User: The target is a nitrogen regulatory protein: MNLKNNEKNIKKFNNKIKLSNILNQSNIFLLHNINNKKQLLNKLSSIVENLNNISNKEIFSLLSKKENIENTGIGSGIALPNIKLENIKQSIGIFLKLNKPINYNSIDNEPVDIIFFLISPTNDVPIHLNELAHISRFLTKKKTLQNIRAALDKETIYAIITNEL

The starting minibinder is: ESLLIRFLSMLLRDLMEYIKENPDEDKEELIEEFLDLIATFIEDNGDKNGDDEEIYAAVEAILRGDSDDDEDSPERLIRIIRRRARR

Where do they meet?

Model: The binder's first two helices lie against a target helix bearing Leu129, Leu132, Ala133 and Arg137, and against loops bearing Glu70 and Ile74. All structures and changes in binding here are predictions, not measurements. Mutated residues are always the binder's, and the partners they touch are the target's.

User: What does Leu11→Glu + Asp14→Pro + Asp44→Arg do?

Model: In helix 1, Leu11 touches Leu129 and Leu132, and Asp14 forms salt bridges with Lys66 and Lys84. In helix 2, Asp44 pairs with Arg137. This step ranks far worse, with no reliable placement. Buried charge, a helix-breaking proline and repulsion from Arg137 could each contribute.

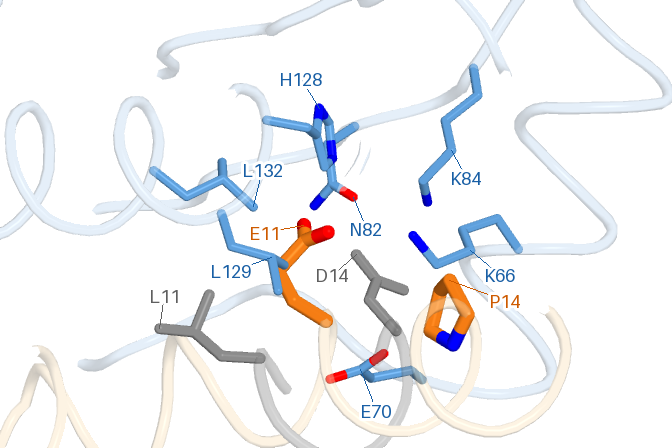
Leu11→Glu + Asp14→Pro overlaid on the earlier pose near target Lys84 and Leu129, with old side chains gray, new ones orange and target residues blue. In every panel, a dashed line is a polar contact in that particular model; some don't hold up in repeat predictions, and the text doesn't count them.

User: And Phe7→Ile + Asp14→Ala + Glu32→Asp?

Model: Phe7, in helix 1, rests against Leu80, Leu132, Ala133 and Ser136; Asp14 pairs with the lysines; Glu32 has no steady partner. The modelled interaction gets weaker. Ile7 reaches Ile74 and Ser136, while Ala14 loses the salt bridges, a plausible cost.

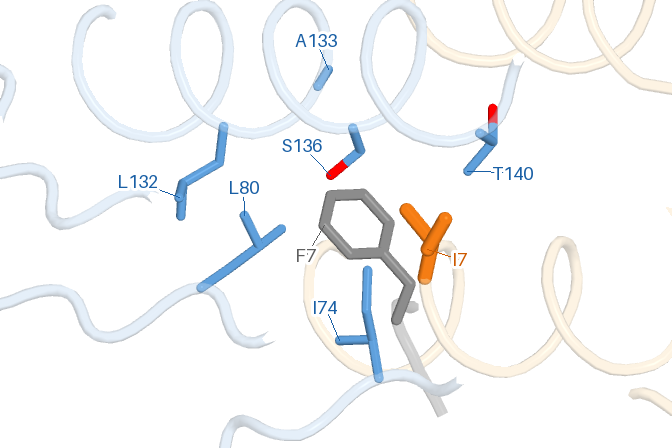
Phe7→Ile beside target Ile74, Leu80 and Ser136.

User: What about Glu29→Thr + Glu33→Ala + Phe34→Asp?

Model: These helix 2 residues meet Lys8, Phe13 and Leu129, respectively. The variant is far inferior by the score and has no dependable pose. Putting a charge beside hydrophobic Leu129 is a likely problem.

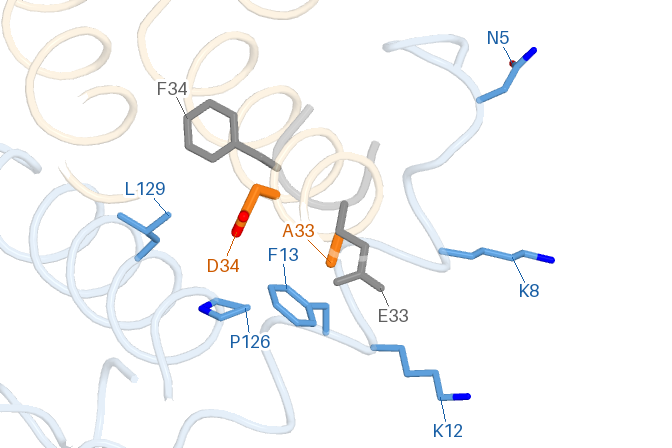
Glu33→Ala + Phe34→Asp near target Phe13 and Leu129.

User: How does Leu3→Val + Leu11→Met + Phe41→Val fare?

Model: Leu3, early in helix 1, touches Ile74 and Gly75; Leu11 meets Leu129 and Leu132; Phe41, in helix 2, covers Ser136 and Arg137. The modelled interaction gets stronger, making this the baseline for further mutations. Val3 reaches target Ile74, Ile78 and Thr140, Met11 adds Ala133, and Val41 also rests on Ala133. The hydrophobic face may fit better, though no single mutation can take credit.

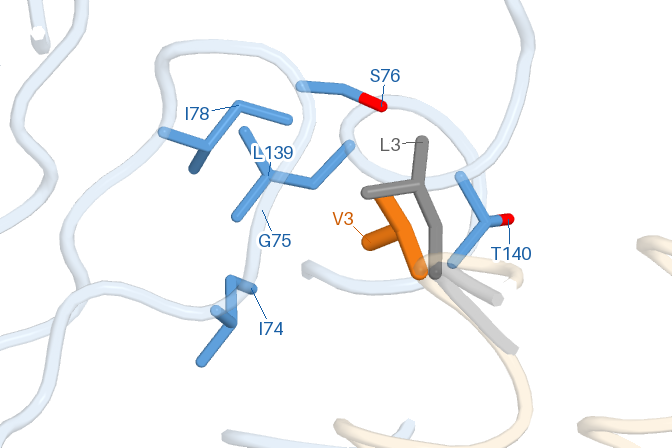
Leu3→Val near target Ile74, Ile78 and Thr140, with the old binder overlaid on the new pose.

User: And Phe7→Ile + Asp44→Asn?

Model: Phe7 now spans a patch including Ile74, Leu80, Leu132 and Leu139, and Asp44 pairs with Arg137. This ranks better and becomes the baseline. Ile7 touches Ile74, Ser136 and Leu139, while Asn44 hydrogen-bonds to Arg137. Ile7's earlier setback may therefore reflect its accompanying mutations or different surroundings.

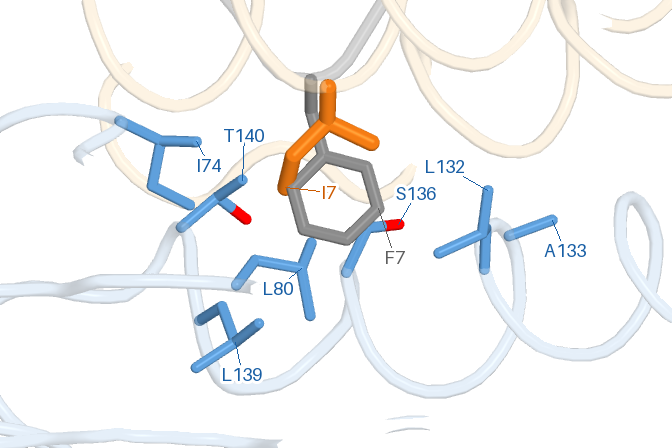
Phe7→Ile among target Ile74, Ser136 and Leu139.

User: What happens with Ile7→Leu + Glu25→Pro + Asp47→Leu?

Model: Ile7 has those same partners. In the loops, Glu25 has none, and Asp47 grazes Thr140 and Lys142. The modelled interaction gets much weaker. Leu7 keeps only Ser136, and binder Asp14 loses Lys84. Isoleucine's branching may fit better than leucine's, but the loop mutations could also matter.

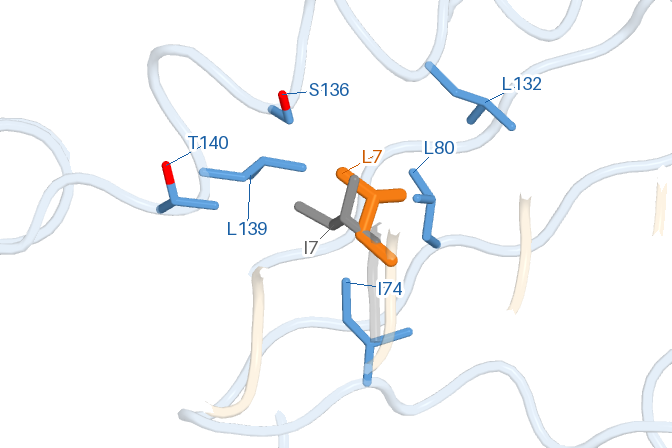
Ile7→Leu near target Ile74, Ser136 and Leu139.

User: And Met11→Asn + Glu33→Leu + Asn44→Asp?

Model: Met11 lies against Leu129, Leu132 and Ala133, Glu33 against Ile10 and Phe13, and Asn44 against Arg137. The combination ranks far worse, and its placement is uncertain. Short, polar asparagine probably suits the hydrophobic patch poorly.

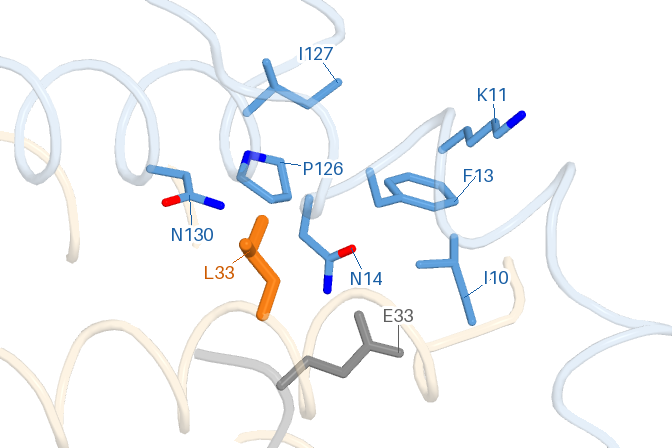
Glu33→Leu beside target Ile10 and Phe13.

User: What about Glu25→Ala + Glu33→Ser?

Model: Glu25 has no regular partner, while Glu33 touches Ile10 and Phe13. The ranking is essentially unchanged, so the baseline stays. Ser33 only brushes Asn9, suggesting that neither glutamate is essential.

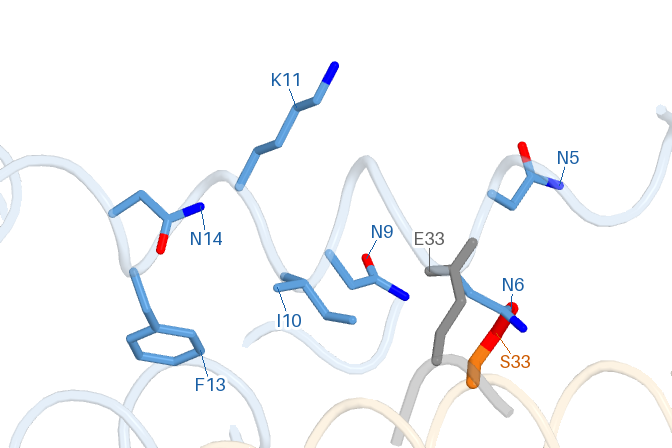
Glu33→Ser near target Asn9, Ile10 and Phe13.

User: How about Arg13→Ile + Leu15→Arg?

Model: In helix 1, Arg13 forms a salt bridge with Glu70, and Leu15 touches target Phe13 and Leu129. This is inferior by the score. The binder shifts, Ile13 scarcely reaches Glu70, and Arg15 keeps Leu129 while several contacts with Phe13 vanish. Both the lost bridge and the new charge may hurt.

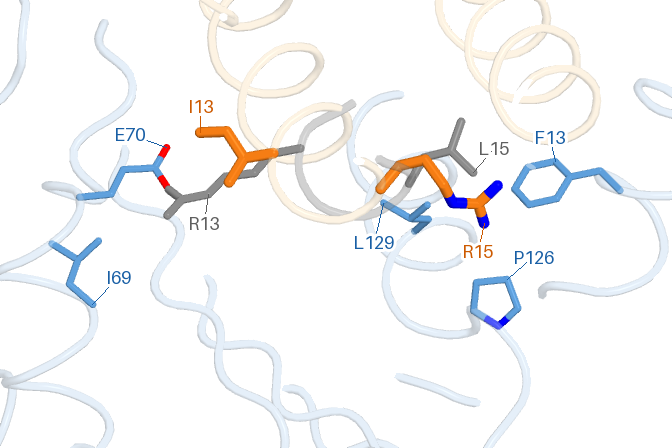
Arg13→Ile + Leu15→Arg with target Phe13, Glu70 and Leu129.

User: And Ile7→Met + Met11→His + Glu25→Val?

Model: Ile7 meets Ile74, Ser136 and Leu139, Met11 covers the Leu129 patch, and Glu25 is free. The step ranks far worse, without a trustworthy pose. Polar histidine may fit that patch badly, though its effect is not isolated.

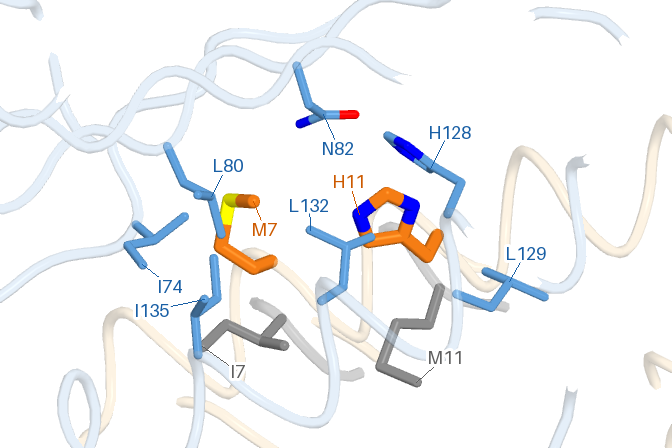
Ile7→Met + Met11→His overlaid on the earlier pose near target Ile74, Leu129 and Leu132.

User: What does Met11→Tyr + Tyr18→Asn + Val41→Met do?

Model: Met11 and Val41 share Ala133, and Tyr18, in helix 1, lies on Val125 and Pro126. By the score, this is far inferior. No clear pose emerges; crowding around Ala133 and losing Tyr18's ring are both possible causes.

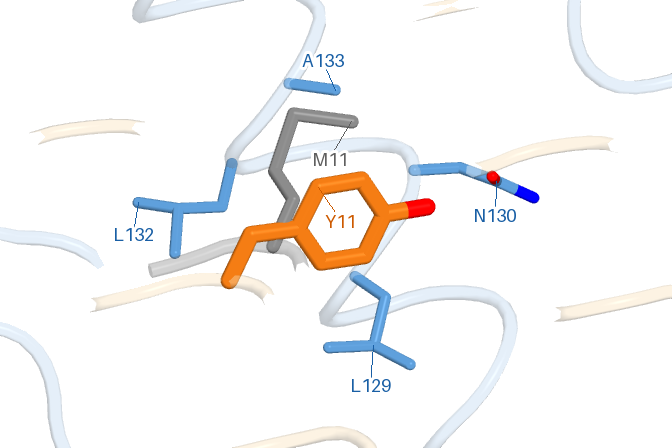
Met11→Tyr beside target Leu129, Leu132 and Ala133.

User: And Asp24→Ala + Leu37→Ile?

Model: Loop residue Asp24 has no steady partner; Leu37, in helix 2, touches Phe13, Asn14, Leu129 and Ala133. The modelled interaction weakens. Ile37 retains only Phe13, so leucine's shape probably reaches the target helix better.

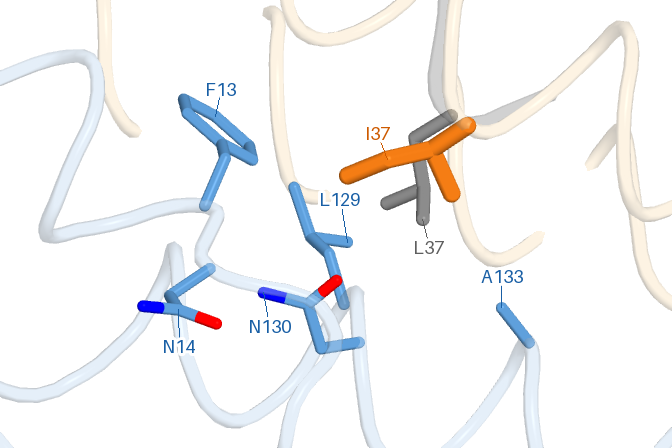
Leu37→Ile among target Phe13, Leu129 and Ala133.

User: What about Arg6→Ala + Glu33→Ala + Phe34→Met?

Model: Arg6, in helix 1, hydrogen-bonds to the backbone of Asn71 and Gly73. Glu33 meets Ile10 and Phe13, and Phe34 meets Phe13 and Leu129. This ranks far worse. Ala6 touches Ile74 without those hydrogen bonds, Ala33 keeps Phe13, and Met34 only skims its partners. Since position 33 tolerates serine, the other mutations are likelier causes.

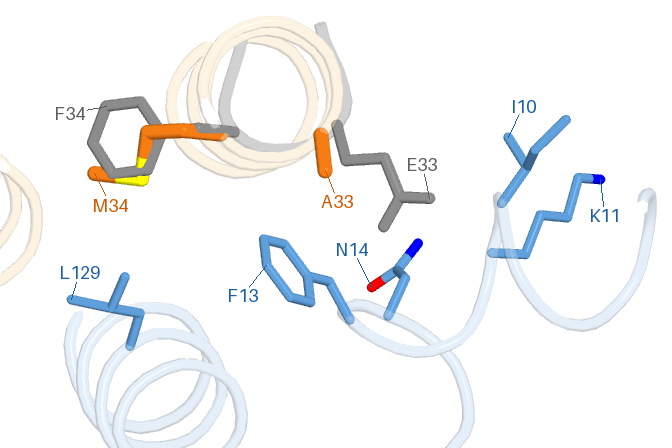
Glu33→Ala + Phe34→Met near target Ile10, Phe13 and Leu129.

User: And Tyr18→Pro + Glu25→Ile + Phe34→Trp?

Model: Tyr18 covers Val125 and Pro126, Glu25 is unengaged, and Phe34 touches Phe13 and Leu129. The modelled interaction becomes much weaker. In a shifted pose, Pro18 keeps Val125, Ile25 grazes it, and Trp34 keeps Leu129, while binder Met10 loses Thr72 and Ile74. Helix distortion or tryptophan's bulk may displace the binder.

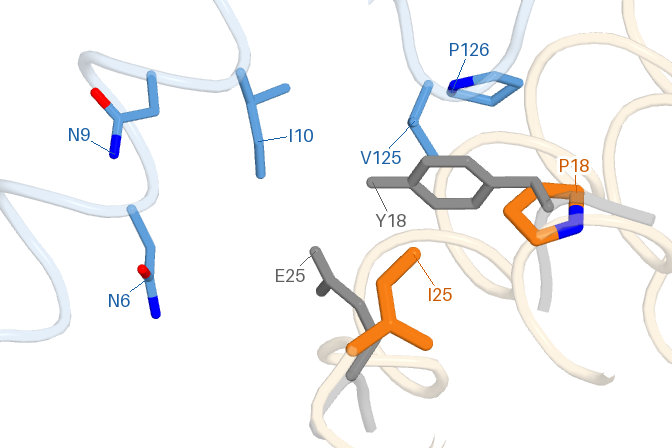
Tyr18→Pro + Glu25→Ile near target Val125 and Pro126.

User: How does Arg13→Leu + Phe34→Gln + Pro74→Arg fare?

Model: Arg13 pairs with Glu70, which loop residue Pro74 brushes, and Phe34 rests on Phe13 and Leu129. The variant is far inferior by the score and cannot be placed reliably. Losing a salt bridge and aromatic packing together could explain it.

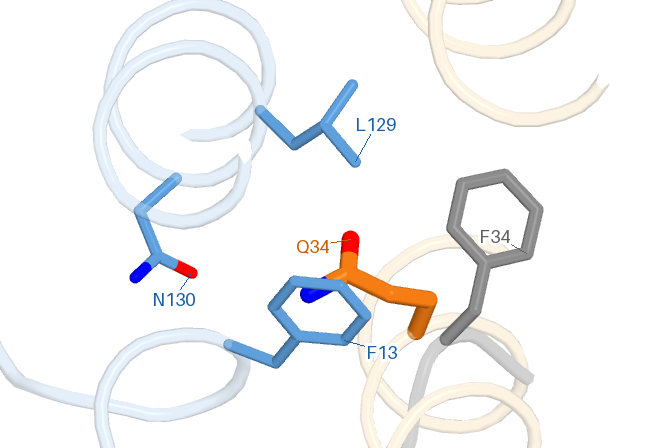
Phe34→Gln overlaid on the earlier pose beside target Phe13 and Leu129.

User: And Leu15→Phe + Ile78→Val + Ile80→Val?

Model: Leu15 touches Phe13 and Leu129. In binder helix 4, Ile78 grazes Ile107 and Ile80 has no steady partner. This is superior by the score and becomes the baseline. Phe15 keeps Leu129, neither valine makes lasting contact, and binder Arg6 gains a salt bridge with Glu70. That bridge may help, but the contacts do not reveal which mutation matters.

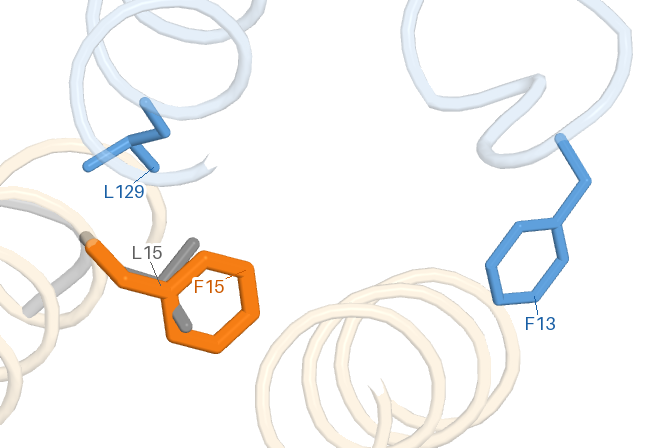
Leu15→Phe beside target Phe13 and Leu129.

User: What about Arg6→Val + Asp14→Gln + Asn45→Trp?

Model: Arg6 engages Glu70 and the Asn71 backbone, Asp14 pairs with Lys84, and loop residue Asn45 brushes Thr140. The step ranks worse. Val6 retains packing against Ile74 and Ile107, Gln14 hydrogen-bonds to Asn82, Lys84 and His128, and Trp45 rests on Thr140. These contacts apparently do not compensate for the lost salt bridges.

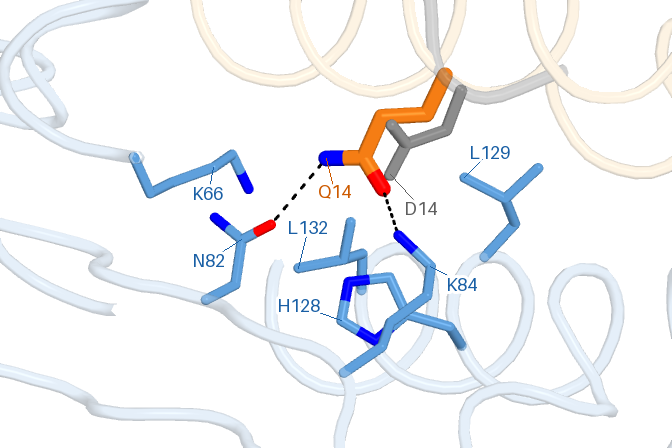
Asp14→Gln among target Asn82, Lys84 and His128.

User: Which design is best overall?

Model: The baseline carrying Leu3→Val + Phe7→Ile + Leu11→Met + Leu15→Phe + Phe41→Val + Asp44→Asn + Ile78→Val + Ile80→Val ranks far better than the start, with a confidently predicted interface.

Its sequence is: ESVLIRILSMMLRDFMEYIKENPDEDKEELIEEFLDLIATVIENNGDKNGDDEEIYAAVEAILRGDSDDDEDSPERLVRVIRRRARR

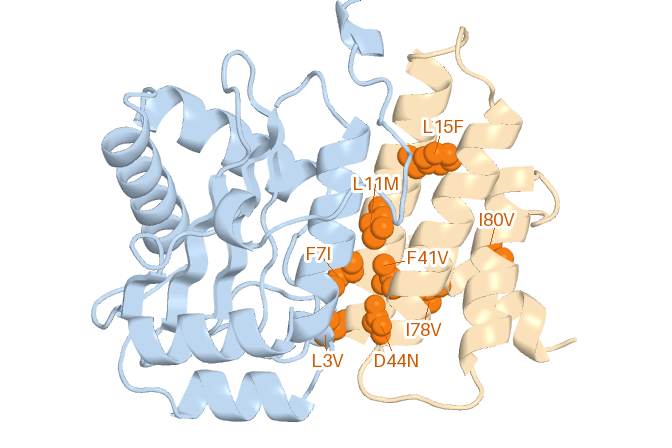
The whole final complex, with the target pale blue, the binder pale orange and side chains that differ from the start as orange spheres.

User: What does this target want from a binder?

Model: The predictions favor a closely fitted hydrophobic face. Binder Val3, Ile7 and Met10 gather around target Ile74. Binder Met11, Phe15, Phe34, Leu37 and Val41 cover the patch around target Leu129 and Ala133, while Tyr18 lies on Val125 and Pro126. Shape seems to matter, with isoleucine favored at position 7 and leucine at 37.

Around that face, they favor complementary polar groups: binder Arg6 and Arg13 for Glu70, Asp14 for Lys84, and Asn44 for Arg137. They disfavor designs that put polar or charged residues at 11, 15 or 34, insert proline into helix 1, or remove the salt bridges to Glu70 and Lys84. Because the mutations come in groups, each of these preferences remains an inference.